Substitutions in a nanobody against a DUF4426 protein

The target is a DUF4426 domain-containing protein from Pseudomonadaceae.

Target sequence: MKNLLTAVLAACLSFALPAQAEQAKQLGDYKVHYSAFNSTFLQPDTAAATGLVRGKQTGVLNIAVQKDGKAVAAIVGGEAKDLLSKVQPLTFKEIREGEAVYYLAQFTHDKRETLTFTVRVQGIGDDAVQQFTFNQEFFAAE

Starting nanobody, numbered sequentially like the target: QVQLQESGGGLVQPGGSLRLSCAASGTISPINRMGWYRQAPGKERELVASIIAKILKLYAESVEGRFTISRDNVKNTLYLQMNSLKPEDTAMYYCRDEYDGSWGQGTQVTVSS

Folding the sequences together gives this model.
Amino acid sequence: MKNLLTAVLAACLSFALPAQAEQAKQLGDYKVHYSAFNSTFLQPDTAAATGLVRGKQTGVLNIAVQKDGKAVAAIVGGEAKDLLSKVQPLTFKEIREGEAVYYLAQFTHDKRETLTFTVRVQGIGDDAVQQFTFNQEFFAAE
Amino acid sequence: QVQLQESGGGLVQPGGSLRLSCAASGTISPINRMGWYRQAPGKERELVASIIAKILKLYAESVEGRFTISRDNVKNTLYLQMNSLKPEDTAMYYCRDEYDGSWGQGTQVTVSS
């Protein structure tokens, strides 16, 4: 008697499209999404609605905090540092749109410059402040 | 991960308009960044527009003033209104949830006389 156990061979077509870089850090119970970009990516009416200023050497850092998959408010602070350790403190403005809450800060950069960002997050009602760093290169907008 | 499905592509003459839709199979948080990308033959996929909530909208320079991104959080649907279309806008257009990395399957836009 031939015992041919047929292994179920599901042809899993793994499309090797690389996941685009998800910019997030897990800080304890919080997932913190971050995105930094040149302010010229904003149309003028979007910049006005968010109180942001467009400039060729002006950037925006967006921070959004999640807990259990839901947007949560937090105390958000931080700084940008250049390669010579010169520090720009970041002032975050809270934006609320219904259930959404996120934070925007502006910074300046040279024509071509790598900045190191330190982001500090304290959940509402928490004693602990948690932080992370990331680097990003910026170019002056045309 | 949610599943995303684009629609609304097609053939259009230069100067024409199309509205793309991206329907999600599940609830997407209002803070999730959603994006439209495009890929022309022989080129790399590039960001066209992205949105967080309803206010923070970002556009590639090549489409500024012609394209408008929007979202309907009740319908879990992302939109791209494309006006003043040019032959250079011909591409496969993809929707993406930037926070979880999900992609749609794409919808073809062809701008030709």

Nothing here is measured experimentally; all structures and binding effects are computational predictions.

The first mutant changes leucine 56 to tryptophan in CDR2, and is predicted to bind far less tightly than the template, which for now is the starting nanobody. Leu56 rests against the target's Tyr102, whereas the mutant cannot be placed reliably. The large indole ring probably does not fit there.

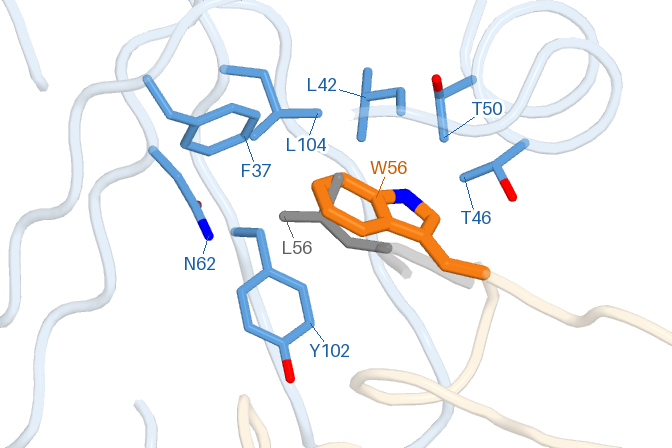
Leucine 56 to tryptophan near the target's Tyr102 and Leu104, with the old side chain gray, the new one orange and target residues blue. Only one of the repeated predictions is pictured each time, with dashes for its possible hydrogen bonds; a bond that most other predictions lack is treated as absent in the text.

After changing isoleucine 31 to leucine in CDR1, predicted binding is worse than the template's. Ile31 lies against the target's Ala71 and Ala100, but with leucine the binding position is uncertain. The two side chains are isomers, which suggests that shape matters here.

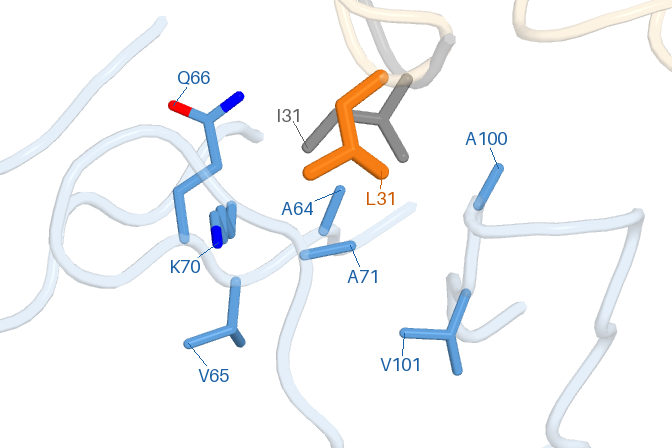
Isoleucine 31 to leucine near the target's Ala71 and Ala100.

Checked in silico, glutamate 98 to valine in CDR3 looks like a large upgrade. Glu98 only grazes the target's Glu22, and Val98 has no consistent partner. The gains appear elsewhere: the binder's Ile31, Glu61 and Tyr99 now reach the target's Glu99, Phe41 and Ala64, respectively. Removing a negative charge near another may let the nanobody settle closer. This mutant becomes the template.

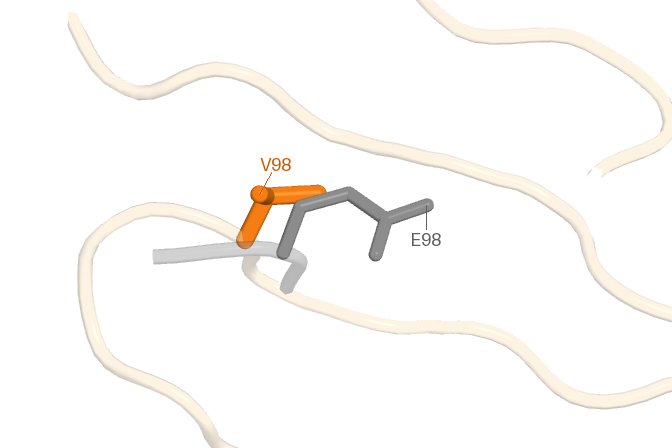
Glutamate 98 to valine, with no target residue near enough to draw.

Isoleucine 31 to tyrosine together with tyrosine 99 to aspartate gives a much worse predicted binder. In the template, Ile31 nestles among the target's Lys70, Ala71, Glu99 and Ala100, while Tyr99 covers its His33 and Ala64. No dependable complex emerges for the mutant, and this pair alone cannot show which substitution is responsible.

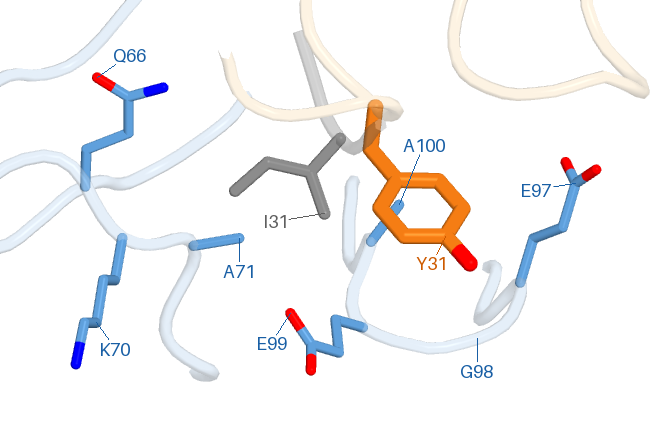
Isoleucine 31 to tyrosine near the target's Lys70, Ala71, Glu99 and Ala100.

Taken alone, tyrosine 99 to aspartate is expected to bind far less tightly than the template. Asp99 still touches the target's His33 and even hydrogen bonds to it, but no longer reaches Ala64. The binder's Ile31 also loses the target's Glu99, and its Glu61 loses Thr40 and Phe41. A new hydrogen bond apparently cannot replace the ring's broad surface.

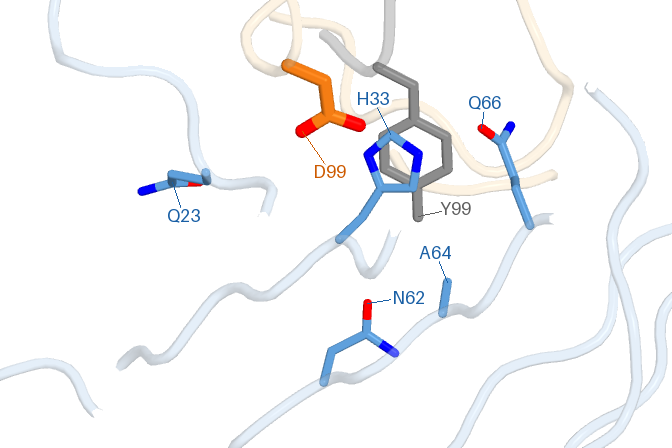
Tyrosine 99 to aspartate near the target's His33 and Ala64.

Modelled binding after changing leucine 58 to tyrosine in CDR2 is far worse than the template's. Leu58 sits in a hydrophobic patch formed by the target's Phe37, Phe41 and Leu42, and the mutant finds no convincing placement. A longer, rigid side chain with a polar tip is probably a poor match for that patch.

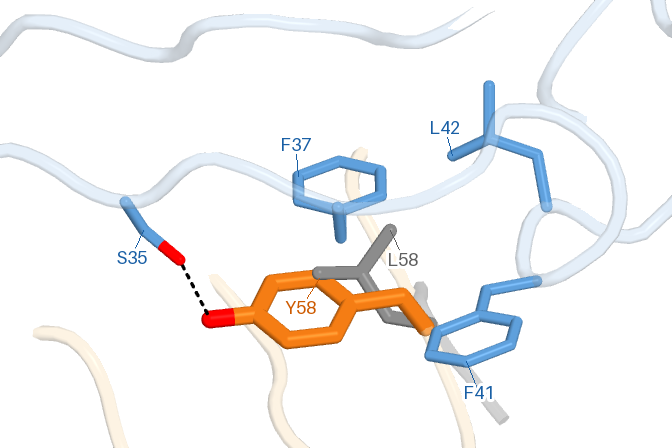
Leucine 58 to tyrosine near the target's Phe37, Phe41 and Leu42.

In silico, arginine 33 to leucine in CDR1 with isoleucine 55 to leucine in CDR2 looks like a downgrade. Arg33 brushes the target's Ser35 and Asn62, and Leu33 only Ser35. Leu55 keeps isoleucine's backbone hydrogen bond and packing with the target's Glu97, and adds Thr50. The nanobody shifts, however: its Ile31 trades the target's Glu99 for Ala64 and Gln66, and its Leu47 meets the target's Phe41 as Glu61 lets go. Neither substitution can be singled out.

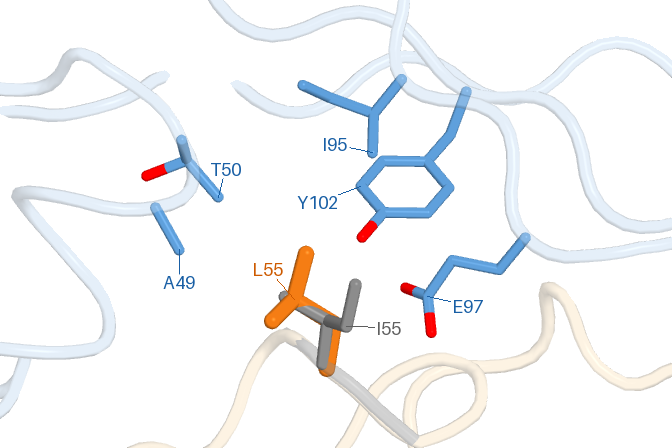
Isoleucine 55 to leucine near the target's Thr50 and Glu97.

Isoleucine 31 to methionine with leucine 56 to tyrosine makes a far worse binder, by prediction. Ile31 normally fits against the target's loops around Ala71 and Ala100, and Leu56 against its strand residues Tyr102 and Leu104. The mutant has no trustworthy arrangement on the target. Either longer side chain could be disturbing a close fit.

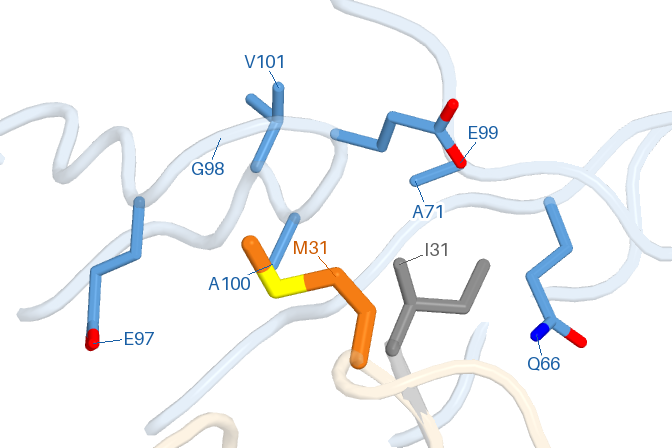
Isoleucine 31 to methionine near the target's Ala71 and Ala100, with the mutant laid onto the template's pose.

The mutant carrying isoleucine 55 to arginine and tyrosine 59 to glutamine, both in CDR2, is predicted to bind more tightly than the template. Arg55 retains the contacts with the target's Glu97, touches Ala49 and adds a backbone hydrogen bond to Thr46. Gln59 preserves tyrosine's backbone pairing with the target's Phe41 and its contact with Gln43, to which it now also hydrogen bonds. Between them, the binder's Lys57 gains backbone hydrogen bonds to the target's Gln43 and Thr46. Both substitutions enter the template, though their separate effects are unclear at this point.

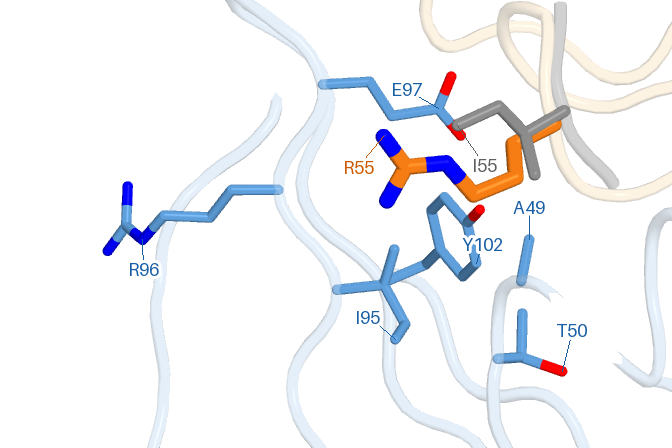
Isoleucine 55 to arginine near the target's Ala49 and Glu97.

After reverting arginine 55 to isoleucine, computed binding is better than the template's. Ile55 gives up the target's Ala49 but still lies against Glu97 and keeps the backbone hydrogen bonds to Thr46 and Glu97, so these do not need arginine. The contacts do not explain the improvement. The reversion does isolate Gln59 as the useful half of the previous pair, and this mutant becomes the template.

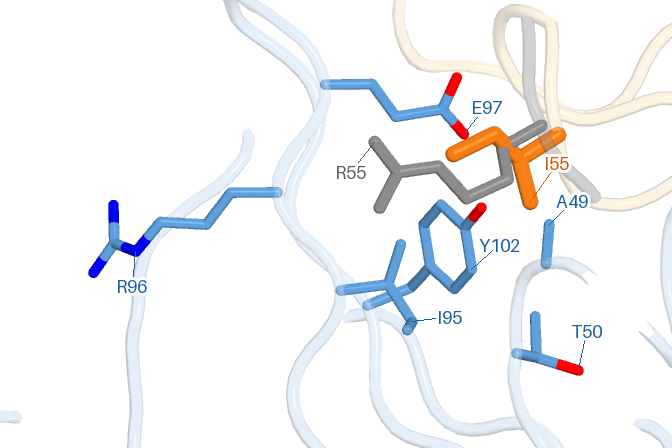
Arginine 55 to isoleucine near the target's Ala49 and Glu97.

Checked computationally, lysine 57 to asparagine in CDR2 looks like a large downgrade. Besides its backbone hydrogen bonds, Lys57 leans on the target's Gln43 and forms a salt bridge with Asp45. The mutant cannot be positioned with any certainty. Short, neutral asparagine cannot supply that salt bridge, which may account for the loss.

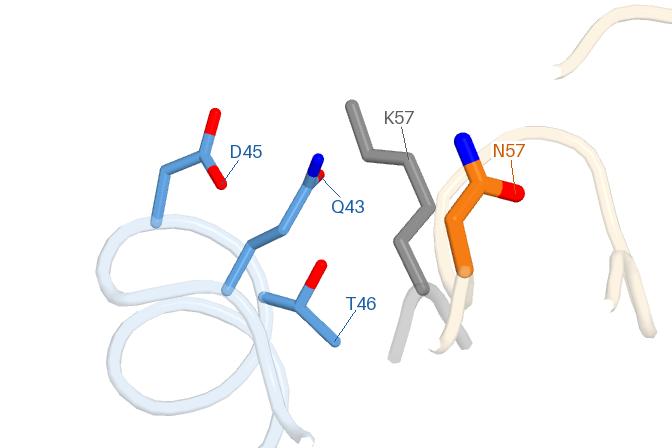
Lysine 57 to asparagine near the target's Gln43, Asp45 and Thr46.

Isoleucine 31 to leucine, now on the current template, gives a much worse predicted binder. Leu31 holds on to the target's Glu99 and Ala100 but loses Lys70 and Ala71. Isoleucine branches closer to the backbone, which seems to let it touch both target loops at once.

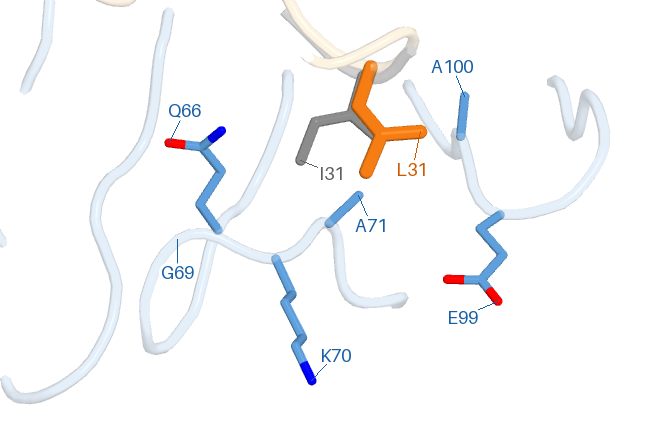
Isoleucine 31 to leucine near the target's Lys70, Ala71, Glu99 and Ala100.

Taken together, alanine 53 to leucine and isoleucine 55 to leucine in CDR2 are expected to weaken binding greatly. Ala53 touches only the target's Glu97, while Leu53 also reaches Ala100 and Tyr102. Leu55 adds the target's Ala49 and Thr50. Meanwhile, the binder's Ile31 loses the target's Lys70 and Glu99, and its Asn32 loses a hydrogen bond to Gln66. One or both substitutions may gain local contact at the price of unseating CDR1.

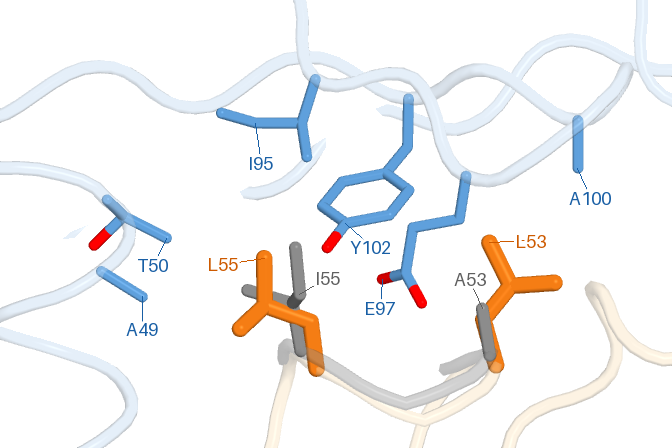
Alanine 53 to leucine and isoleucine 55 to leucine near the target's Ala49, Thr50, Glu97, Ala100 and Tyr102.

Predicted binding after changing leucine 56 to aspartate is far worse than the template's. Leu56 lies against the target's Tyr102 and Leu104, but Asp56 makes no lasting contact. The nanobody moves, and its Arg33 and Gln59 lose their hydrogen bonds to the target's Asn62 and Gln43, respectively. Given the tryptophan result too, this site seems to need a side chain both nonpolar and moderate in size.

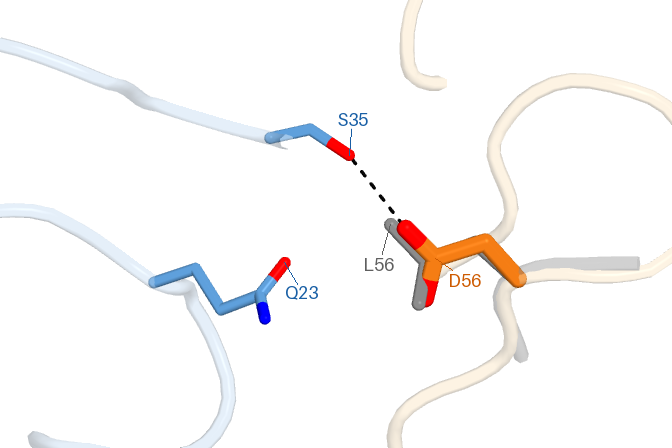
Leucine 56 to aspartate with the target's Gln23 and Ser35, and the template laid onto the mutant's pose.

In silico, arginine 33 to tyrosine looks like a major downgrade. In this template Arg33 forms a salt bridge with the target's Glu22 and a hydrogen bond to Asn62, whereas Tyr33 merely skims Ser35. The binder's Ile31 also loses the target's Lys70, Glu99 and Ala100. Arginine's reach and charge probably help hold CDR1 in place.

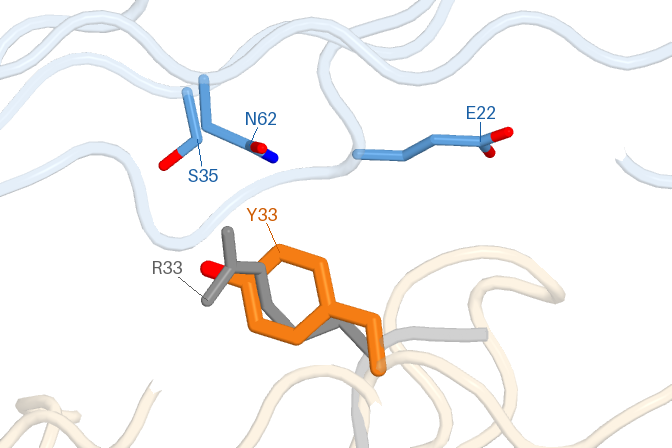
Arginine 33 to tyrosine near the target's Glu22, Ser35 and Asn62.

Alanine 53 to proline yields a far worse binder in the predictions. Pro53 keeps alanine's contact with the target's Glu97 and adds Ala100. However, the binder's Leu56 loses the target's Leu104, and its Arg33 switches its hydrogen bond from Asn62 to Ser35. Proline's ring may crowd this spot or strain the CDR2 backbone.

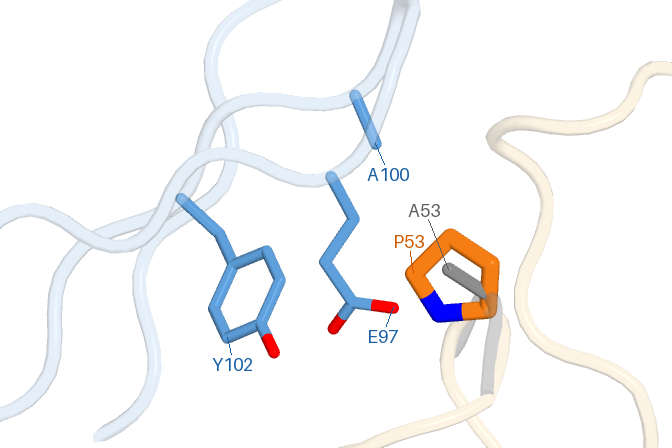
Alanine 53 to proline near the target's Glu97, Ala100 and Tyr102.

The best design overall carries tyrosine 59 to glutamine and glutamate 98 to valine. It is predicted to bind far better than the starting nanobody, with a confidently modelled interface.

Final sequence: QVQLQESGGGLVQPGGSLRLSCAASGTISPINRMGWYRQAPGKERELVASIIAKILKLQAESVEGRFTISRDNVKNTLYLQMNSLKPEDTAMYYCRDVYDGSWGQGTQVTVSS

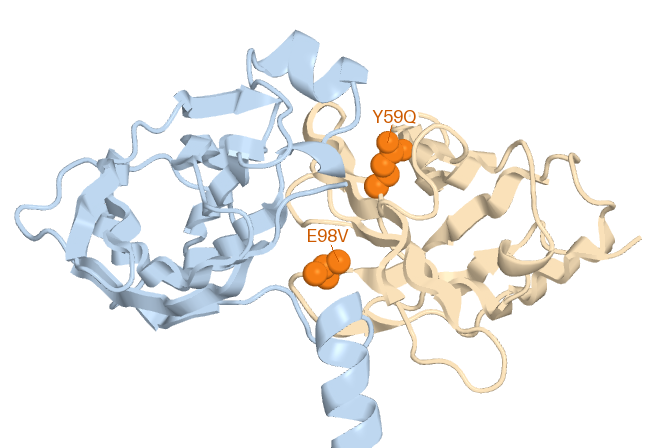
The final complex, with the target pale blue, the binder pale orange and the side chains that differ from the start as orange spheres.

Against this target, the predictions favor a closely fitting CDR2. Medium-sized aliphatic side chains suit it: Leu56 against the target's Tyr102 and Leu104, and Leu58 against its Phe37, Phe41 and Leu42. Beside the target's Glu97, they favor small Ala53 and prefer isoleucine to arginine at binder position 55. The binder's Lys57 and Gln59 pair their backbones with the target's Gln43 and Phe41, and supply a positive charge for its Asp45 and a hydrogen bond for Gln43.

In the other loops, the predictions favor branched Ile31 between the target's Ala71 and Ala100, positively charged Arg33 for its Glu22 and Asn62, and aromatic Tyr99 over its His33 and Ala64. Neutral Val98, which rests against the target's Glu22 in the final model, is preferred to glutamate. They disfavor acidic residues at binder positions 56, 98 and 99, large rings at 56 and 58, proline at 53, leucine at 31, and giving up the positive charges at 33 and 57. Added contacts are not expected to help when they cost established ones elsewhere.